# Designing a minibinder against a transcriptional regulator from Pseudomonadota

Target sequence: MRSRHSVTDPNADTGINRAGHPSEFSKSESTTPQLFDERNRSVAWLIRSVFRLYTAQLQHLVTREGVTIGHWYYLRVLAEQDGLVQRELSKRVGIAATTAVPALDDMERHGLVLRQRDPKDRRRICVFLTVKGRRLLDEILPSVIALLEQSTSGVSSKDMKTFFKVLNLITENLKEYSSDIVDID

Starting binder: MFEEYFEELKRLLEAGDFKGFLEKRKELVDAFIKDNFKDKKLEEEYDKRLASLVIEYRAEEEARKKKKQ

A model of the two together, with the target as the first chain:
């Protein structure tokens, strides 16, 4: 009985048809762009990994107060600018409108937000943070700040400044690529 | 106590003092939080009243911007 490596069918002998794994990159710095770390992980992969870790820990913090991470993002945006039209709020949170409606329905059911139509333009649904929603945000925020402090422990002020600069530049480059593709307003 | 805040917000809106309106609104929200209301129906009523004023404020602010053209 042979061990199974049907994953490496006869065509695999050509070394083609596999996803472009970073492990195939030369580690020579003189000819290869520095797009991957020493474990062959791209910047996009590392950002995703950090995002997943933050999301998991933020979810844990907010769940103690009966909300989801998605609810948390809505609370944060509304705390800075209340009364936003629902479409604009969803755009700022970075969630498609079709995903936003169920989340806002749930937050309103829990008394964290309220929605009112503009009587002069009933197509405009404005979203407001309630007093209950503001209290909840104020109760959660110290724990979120502590997480941010803990997660950056041992990172120098100089490195943090560079890190923010790099992230902002990457963000702007990605926005320029897709700036004309999505118009949900 | 809170009625005084609402009367001032209405006055500021009627006067077109939009910066003053936003500042007074922030003061009211802070006062709501400090009060830690025991009457949830009253809290909900105040939330709705403030939302209605903010909608009116936005409509007046938008009208003001159009008149500058």
């Amino acid at each position: 009985m042979r061990s199974r490596h049907s994953v490496t069918d006869p065509n695999a002998d050509t070394g083609i048809n596999r996803a472009g794994h970073p492990s195939e990159f030369s580690k020579s710095e003189s000819t290869t762009p520095q797009l991957f770390d020493e474990r062959n992980r791209s910047v996009a992969w590392l950002i995703r990994s950090v995002f997943r870790l933050y999301t998991a820990q933020l979810q844990h913090l907010v769940t103690r107060e009966g909300v989801t991470i998605g609810h948390w993002y809505y609370l944060r945006v509304l705390a800075e600018q209340d009364g936003l039209v629902q479409r604009e709020l969803s755009k700022r949170v970075g969630i498609a409108a079709t995903t936003a409606v169920p989340a806002l329905d749930d937050m309103e059911r829990h008394g964290l937000v309220l929605r009112q139509r503009d009587p002069k333009d009933r197509r405009r649904i404005c979203v407001f943070l309630t007093v209950k929603g503001r209290r909840l945000l104020d109760e959660i925020l110290p724990s979120v700040i502590a997480l941010l402090e803990q997660s950056t422990s041992g990172v120098s002020s100089k490195d943090m400044k560079t890190f923010f600069k790099v992230l902002n530049l990457i963000t702007e480059n990605l926005k320029e690529y897709s700036s004309d593709i999505v118009d949900i307003d | 106590m809170f009625e005084e805040y609402f009367e001032e917000l209405k006055r500021l809106l009627e006067a077109g003092d939009f910066k003053g309106f936003l500042e007074k609104r922030k003061e009211l929200v802070d006062a709501f939080i400090k009060d830690n209301f025991k009457d949830k129906k009253l809290e909900e009523e105040y939330d709705k009243r403030l939302a209605s004023l903010v909608i009116e404020y936005r409509a007046e602010e938008e009208a003001r911007k159009k008149k500058k053209q």

All structures and binding outcomes here are computed, and none has been measured.

## 1. What does p.Ile33Met do?

The starting binder is the first baseline, and its Ile33, in helix 2, rests against target Arg134. The substitution is predicted to be beneficial and enters the baseline. Met33 keeps that contact, adds packing against target Arg135 and hydrogen-bonds to it through the backbone. A longer, unbranched side chain probably fits better along these arginines.

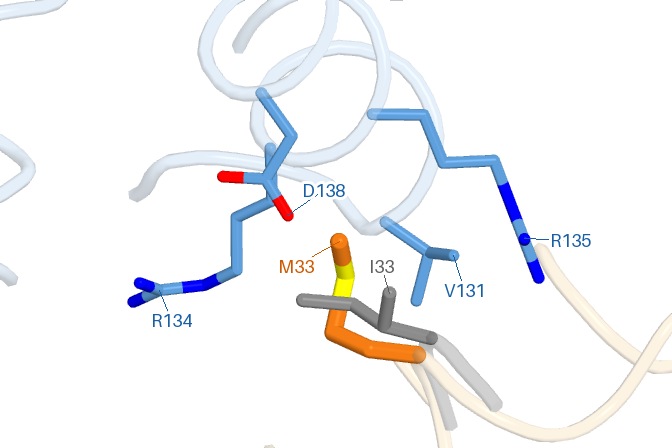
p.Ile33Met beside target Val131, Arg134, Arg135 and Asp138, with the old side chain gray, the new one orange and target residues blue. Throughout, dashed lines are the polar contacts of just the one model drawn; only those that persist from model to model count as bonds in the text.

## 2. How does p.Arg25Gln fare?

Arg25, in helix 2, forms a salt bridge with target Asp82 while lying near the like-charged target Arg134. The modelled interaction gets much weaker. Gln25 finds no lasting partner, suggesting that the salt bridge is worth more than any relief from repulsion.

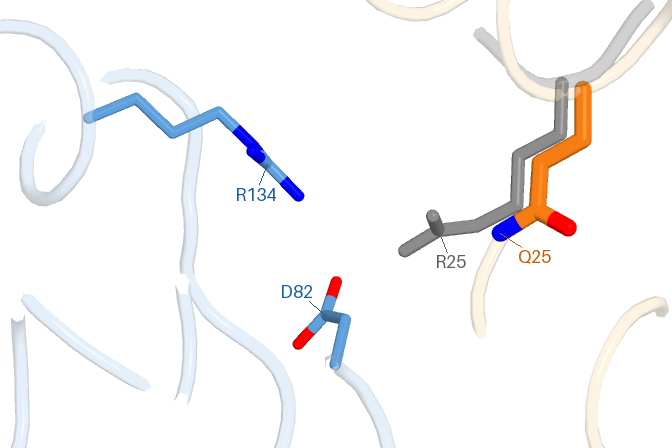
p.Arg25Gln with target Asp82 and Arg134.

## 3. What follows from p.Asp47Thr with p.Glu62Gln?

In helix 3, Asp47 touches target Thr130 and hydrogen-bonds to the backbone of target Val131, while Glu62 pairs with target Arg124. The calculation disfavors this trial. Thr47 only grazes the target and Gln62 loses steady contact. Either missing acidic group could be responsible.

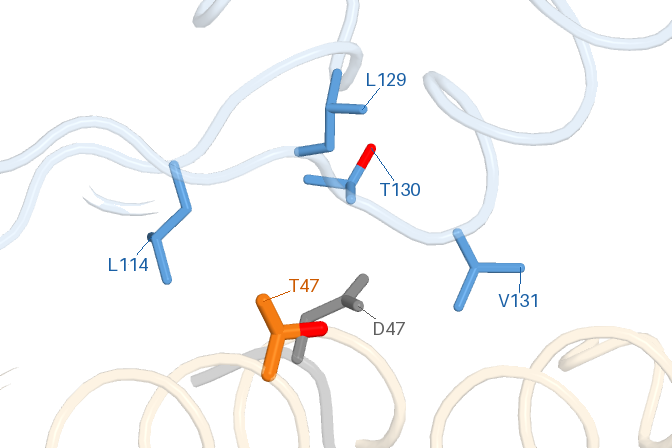
p.Asp47Thr with target Leu114, Leu129, Thr130 and Val131.

## 4. What is the effect of p.Val29Ala?

Val29, in helix 2, lies against target Arg134. The variant is predicted to bind worse. Ala29 makes no consistent contact, probably because a methyl group is too short to reach the arginine.

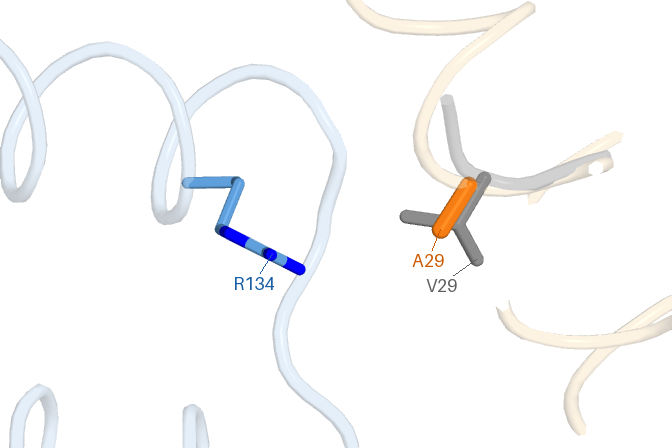
p.Val29Ala with target Arg134.

## 5. What happens with p.Asp47Glu and p.Lys48Ile?

Asp47 meets target Thr130 and Val131, and neighboring Lys48 makes a backbone hydrogen bond to target Gln116. The pair is predicted to be about neutral, so the baseline stays. Glu47 keeps the bond to the Val131 backbone and adds packing there, but Ile48 merely brushes target Leu114 and Gln116. Gains and losses may cancel.

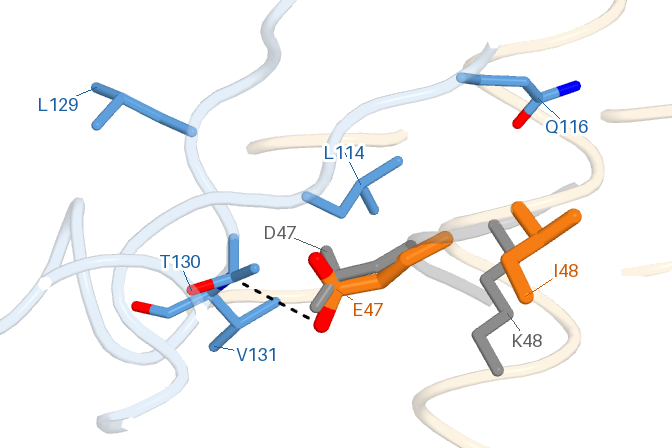
p.Asp47Glu and p.Lys48Ile with target Leu114, Gln116, Thr130 and Val131.

## 6. What about p.Asp47Glu with p.Lys48Arg?

Again Asp47 starts against target Thr130 and Val131, and Lys48 bonded to target Gln116. The modelled interaction gets stronger, and both substitutions are carried forward. Glu47 behaves as before, while Arg48 keeps the backbone bond and adds hydrogen bonds to the Gln116 side of this strand and to the backbone of target Arg115. Only position 48 differs from trial 5, so arginine outperforms isoleucine here, probably through its reach and hydrogen-bond donors.

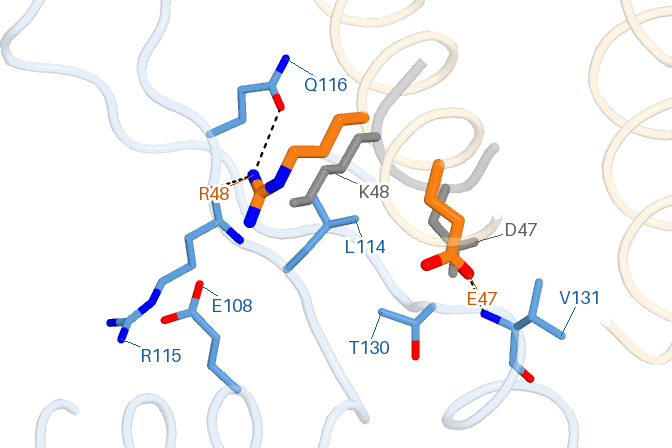
p.Asp47Glu and p.Lys48Arg with target Leu114, Arg115, Gln116, Thr130 and Val131.

## 7. What comes of p.Ser52Ala with p.Arg58Gln?

In helix 3, Ser52 hydrogen-bonds to target Gln116 and Arg58 to the backbone of target Asp82. Predicted binding is essentially unchanged, and neither substitution is kept. Ala52 has no hydroxyl and hardly meets Gln116, Gln58 bonds to the backbone of target Gly83, and the bridge from Glu62 to target Arg124 disappears. The effects may be small or may offset each other.

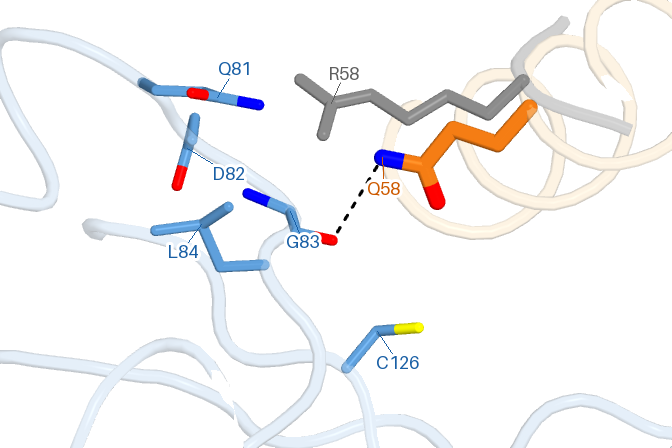
p.Arg58Gln with target Gln81, Asp82, Gly83 and Leu84.

## 8. How do p.Phe32Ala and p.Glu47Leu affect the interface?

Both old residues touch target Val131, Phe32 from helix 2 and Glu47 with an added backbone-directed hydrogen bond. The combination is predicted to be deleterious. Ala32 scarcely reaches Val131, and Leu47 sits against target Leu114 and Thr130 without that bond. Arg48 also loses its backbone bonds with the target. Poorer coverage of Val131 is a plausible cause, though the blame cannot be divided.

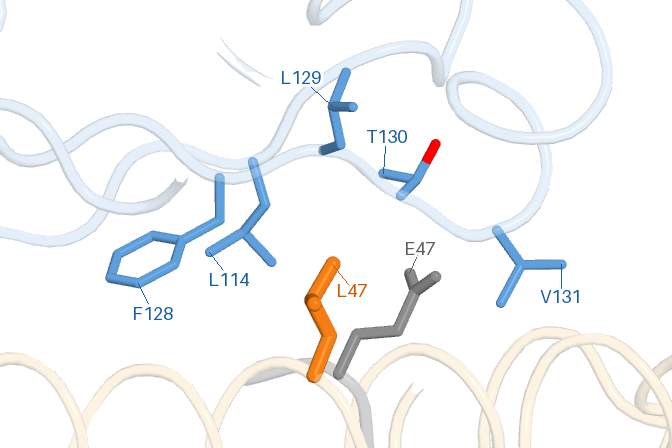
p.Glu47Leu with target Leu114, Phe128, Thr130 and Val131.

## 9. Where do p.Asp35His and p.Arg58Gln lead?

Asp35, in a binder loop, makes a backbone hydrogen bond to target Arg135, and Arg58 bonds to the backbone of target Asp82. This pair is favored by the calculation and joins the baseline. His35 keeps the same bond, Gln58 engages the backbone of target Gly83, and Arg48 gains packing on target Leu114. These modest shifts do not clearly explain the gain, and neither substitution is tested alone.

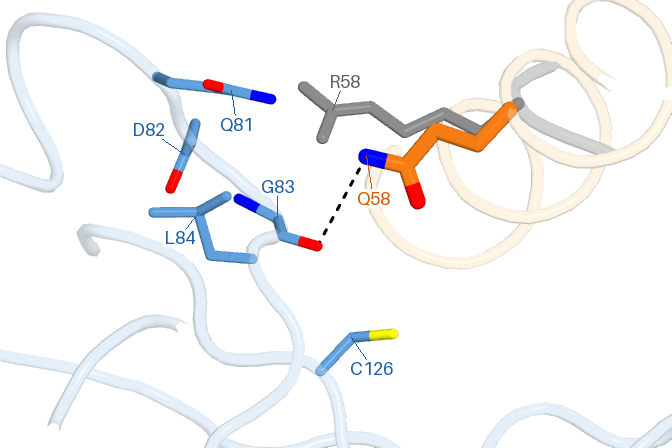
p.Arg58Gln with target Gln81, Asp82, Gly83 and Leu84.

## 10. What do p.Arg25Asn and p.Glu47Phe do together?

Arg25 holds the salt bridge to target Asp82, and Glu47 touches target Thr130 and bonds to the Val131 backbone. The design is predicted to bind far worse. Asn25 loses regular contact, while Phe47 covers Thr130 and Val131 without the hydrogen bond. Given trial 2, the broken salt bridge could account for much of the drop.

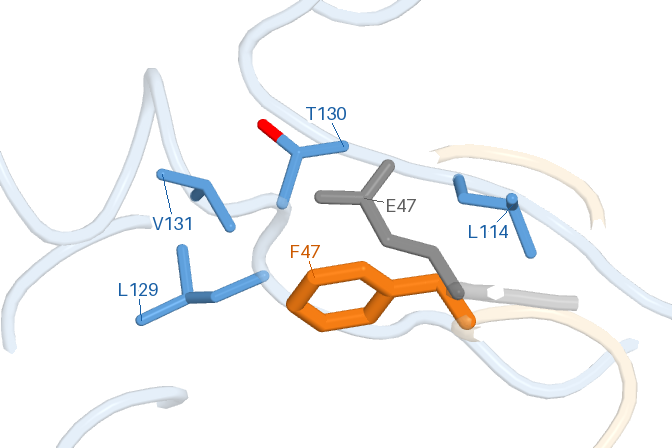
p.Glu47Phe with target Leu114, Leu129, Thr130 and Val131.

## 11. How does the binder respond to p.Arg48Thr and p.Gln58Asn?

Arg48 engages target Leu114, Arg115 and Gln116, and Gln58 bonds to the backbone of target Gly83. The modelled interaction weakens. Asn58 preserves its bond, but the short Thr48 only skims Leu114 and Gln116, making position 48 the likelier cause.

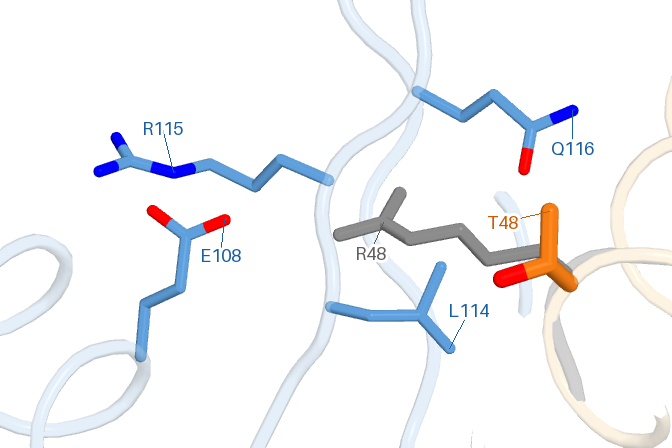
p.Arg48Thr with target Glu108, Leu114, Arg115 and Gln116.

## 12. What results from p.Glu43Leu with p.Glu47Val?

Glu43, in helix 3, leans on target Val131, whose backbone is bonded to Glu47. The calculation strongly disfavors the pair. No reliable binding arrangement emerges, so new contacts cannot be read. Valine cannot reproduce the hydrogen bond from position 47, which may contribute.

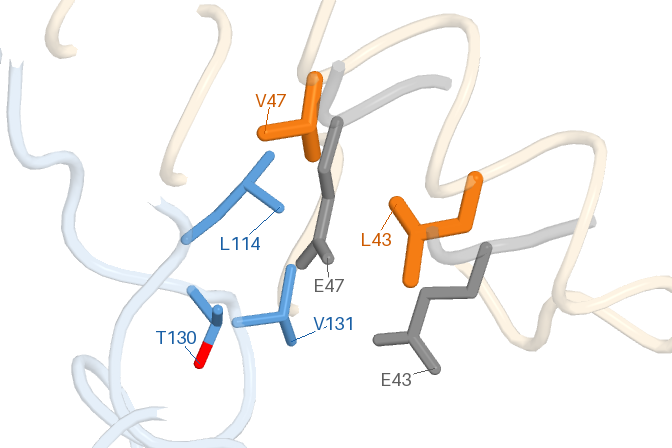
p.Glu43Leu and p.Glu47Val with target Leu114, Thr130 and Val131.

## 13. What about p.Arg48Tyr with p.Ser52Tyr?

Arg48 runs along target Leu114, Arg115 and Gln116, and Ser52 also bonds to Gln116. This variant is predicted to bind worse. Tyr52 keeps a hydrogen bond and adds packing on Gln116, but Tyr48 retains only the Leu114 contact. The added aromatic surface apparently does not replace arginine's hydrogen bonds.

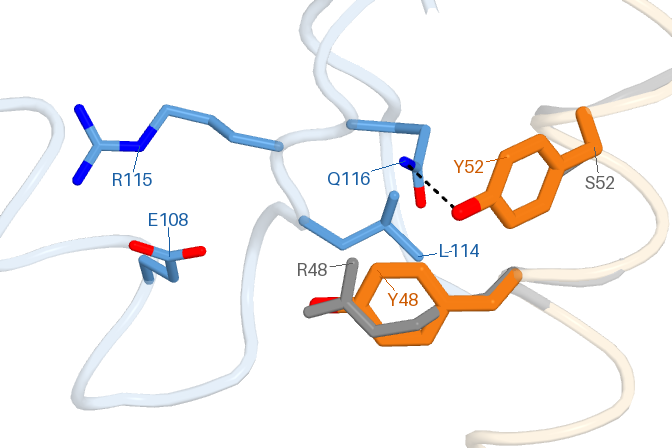
p.Arg48Tyr and p.Ser52Tyr with target Glu108, Leu114, Arg115 and Gln116.

## 14. What does p.Glu43Leu do alone?

Glu43 rests against target Val131. The substitution is predicted to be roughly neutral and is not kept. Leu43 makes the same contact, so charge seems dispensable here. This points to Val47, alone or in combination with Leu43, as the problem in trial 12.

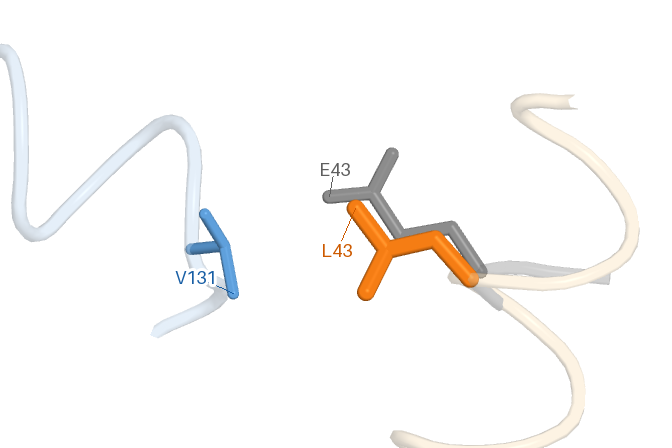
p.Glu43Leu with target Val131.

## 15. How does p.Ala51Arg fare?

Ala51, in helix 3, sits against target Phe128. The substitution is predicted to be highly deleterious. The binder no longer settles into a dependable position, probably because a long, charged side chain cannot fit where the helix meets this ring.

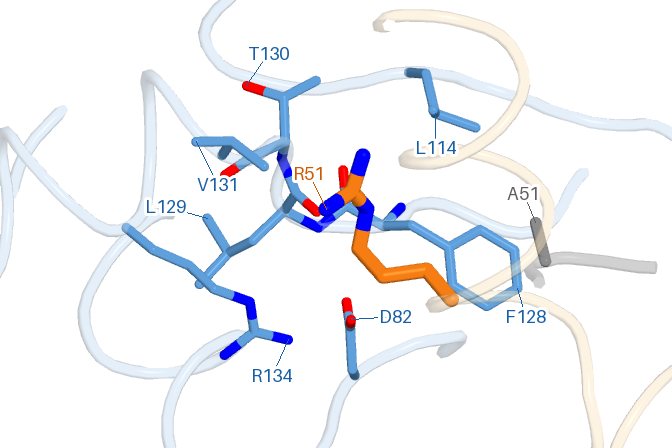
p.Ala51Arg laid onto the baseline's pose, with target Leu114, Phe128, Thr130 and Val131.

## Which design comes out best?

The baseline from trial 9 combines p.Ile33Met, p.Asp35His, p.Asp47Glu, p.Lys48Arg and p.Arg58Gln. It is predicted to bind far better than the starting binder, with a confidently modelled interface.

Final binder: MFEEYFEELKRLLEAGDFKGFLEKRKELVDAFMKHNFKDKKLEEEYERRLASLVIEYQAEEEARKKKKQ

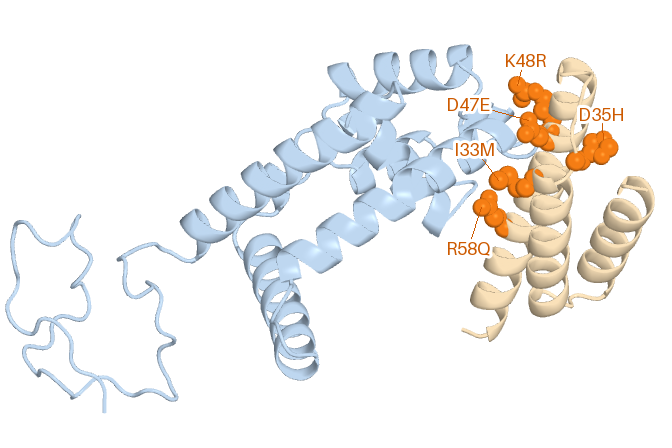
The final complex, with the target pale blue, the binder pale orange and side chains that differ from the start as orange spheres.

## What does this target want from a binder?

From binder helix 2, the predictions favor Arg25 opposite target Asp82, along with nonpolar side chains that reach the target helix: Val29 at Arg134, Phe32 at Val131 and Met33 across Val131, Arg134 and Arg135.

From helix 3, they favor an acidic residue at 47 to bond with the target's Val131 backbone, Arg48 to bond along target Arg115 and Gln116, and a small residue at 51 against target Phe128. Binder Val54 and Ile55 also cover that ring but are untested. Position 43 accepts glutamate or leucine, and position 58 reaches the target's Asp82–Gly83 backbone with several polar side chains.

The calculations argue most clearly against removing the charge at 25, shrinking 29 or putting arginine at 51. They also disfavor threonine or nonpolar residues at 47 and threonine or tyrosine at 48, although that evidence comes only from paired substitutions.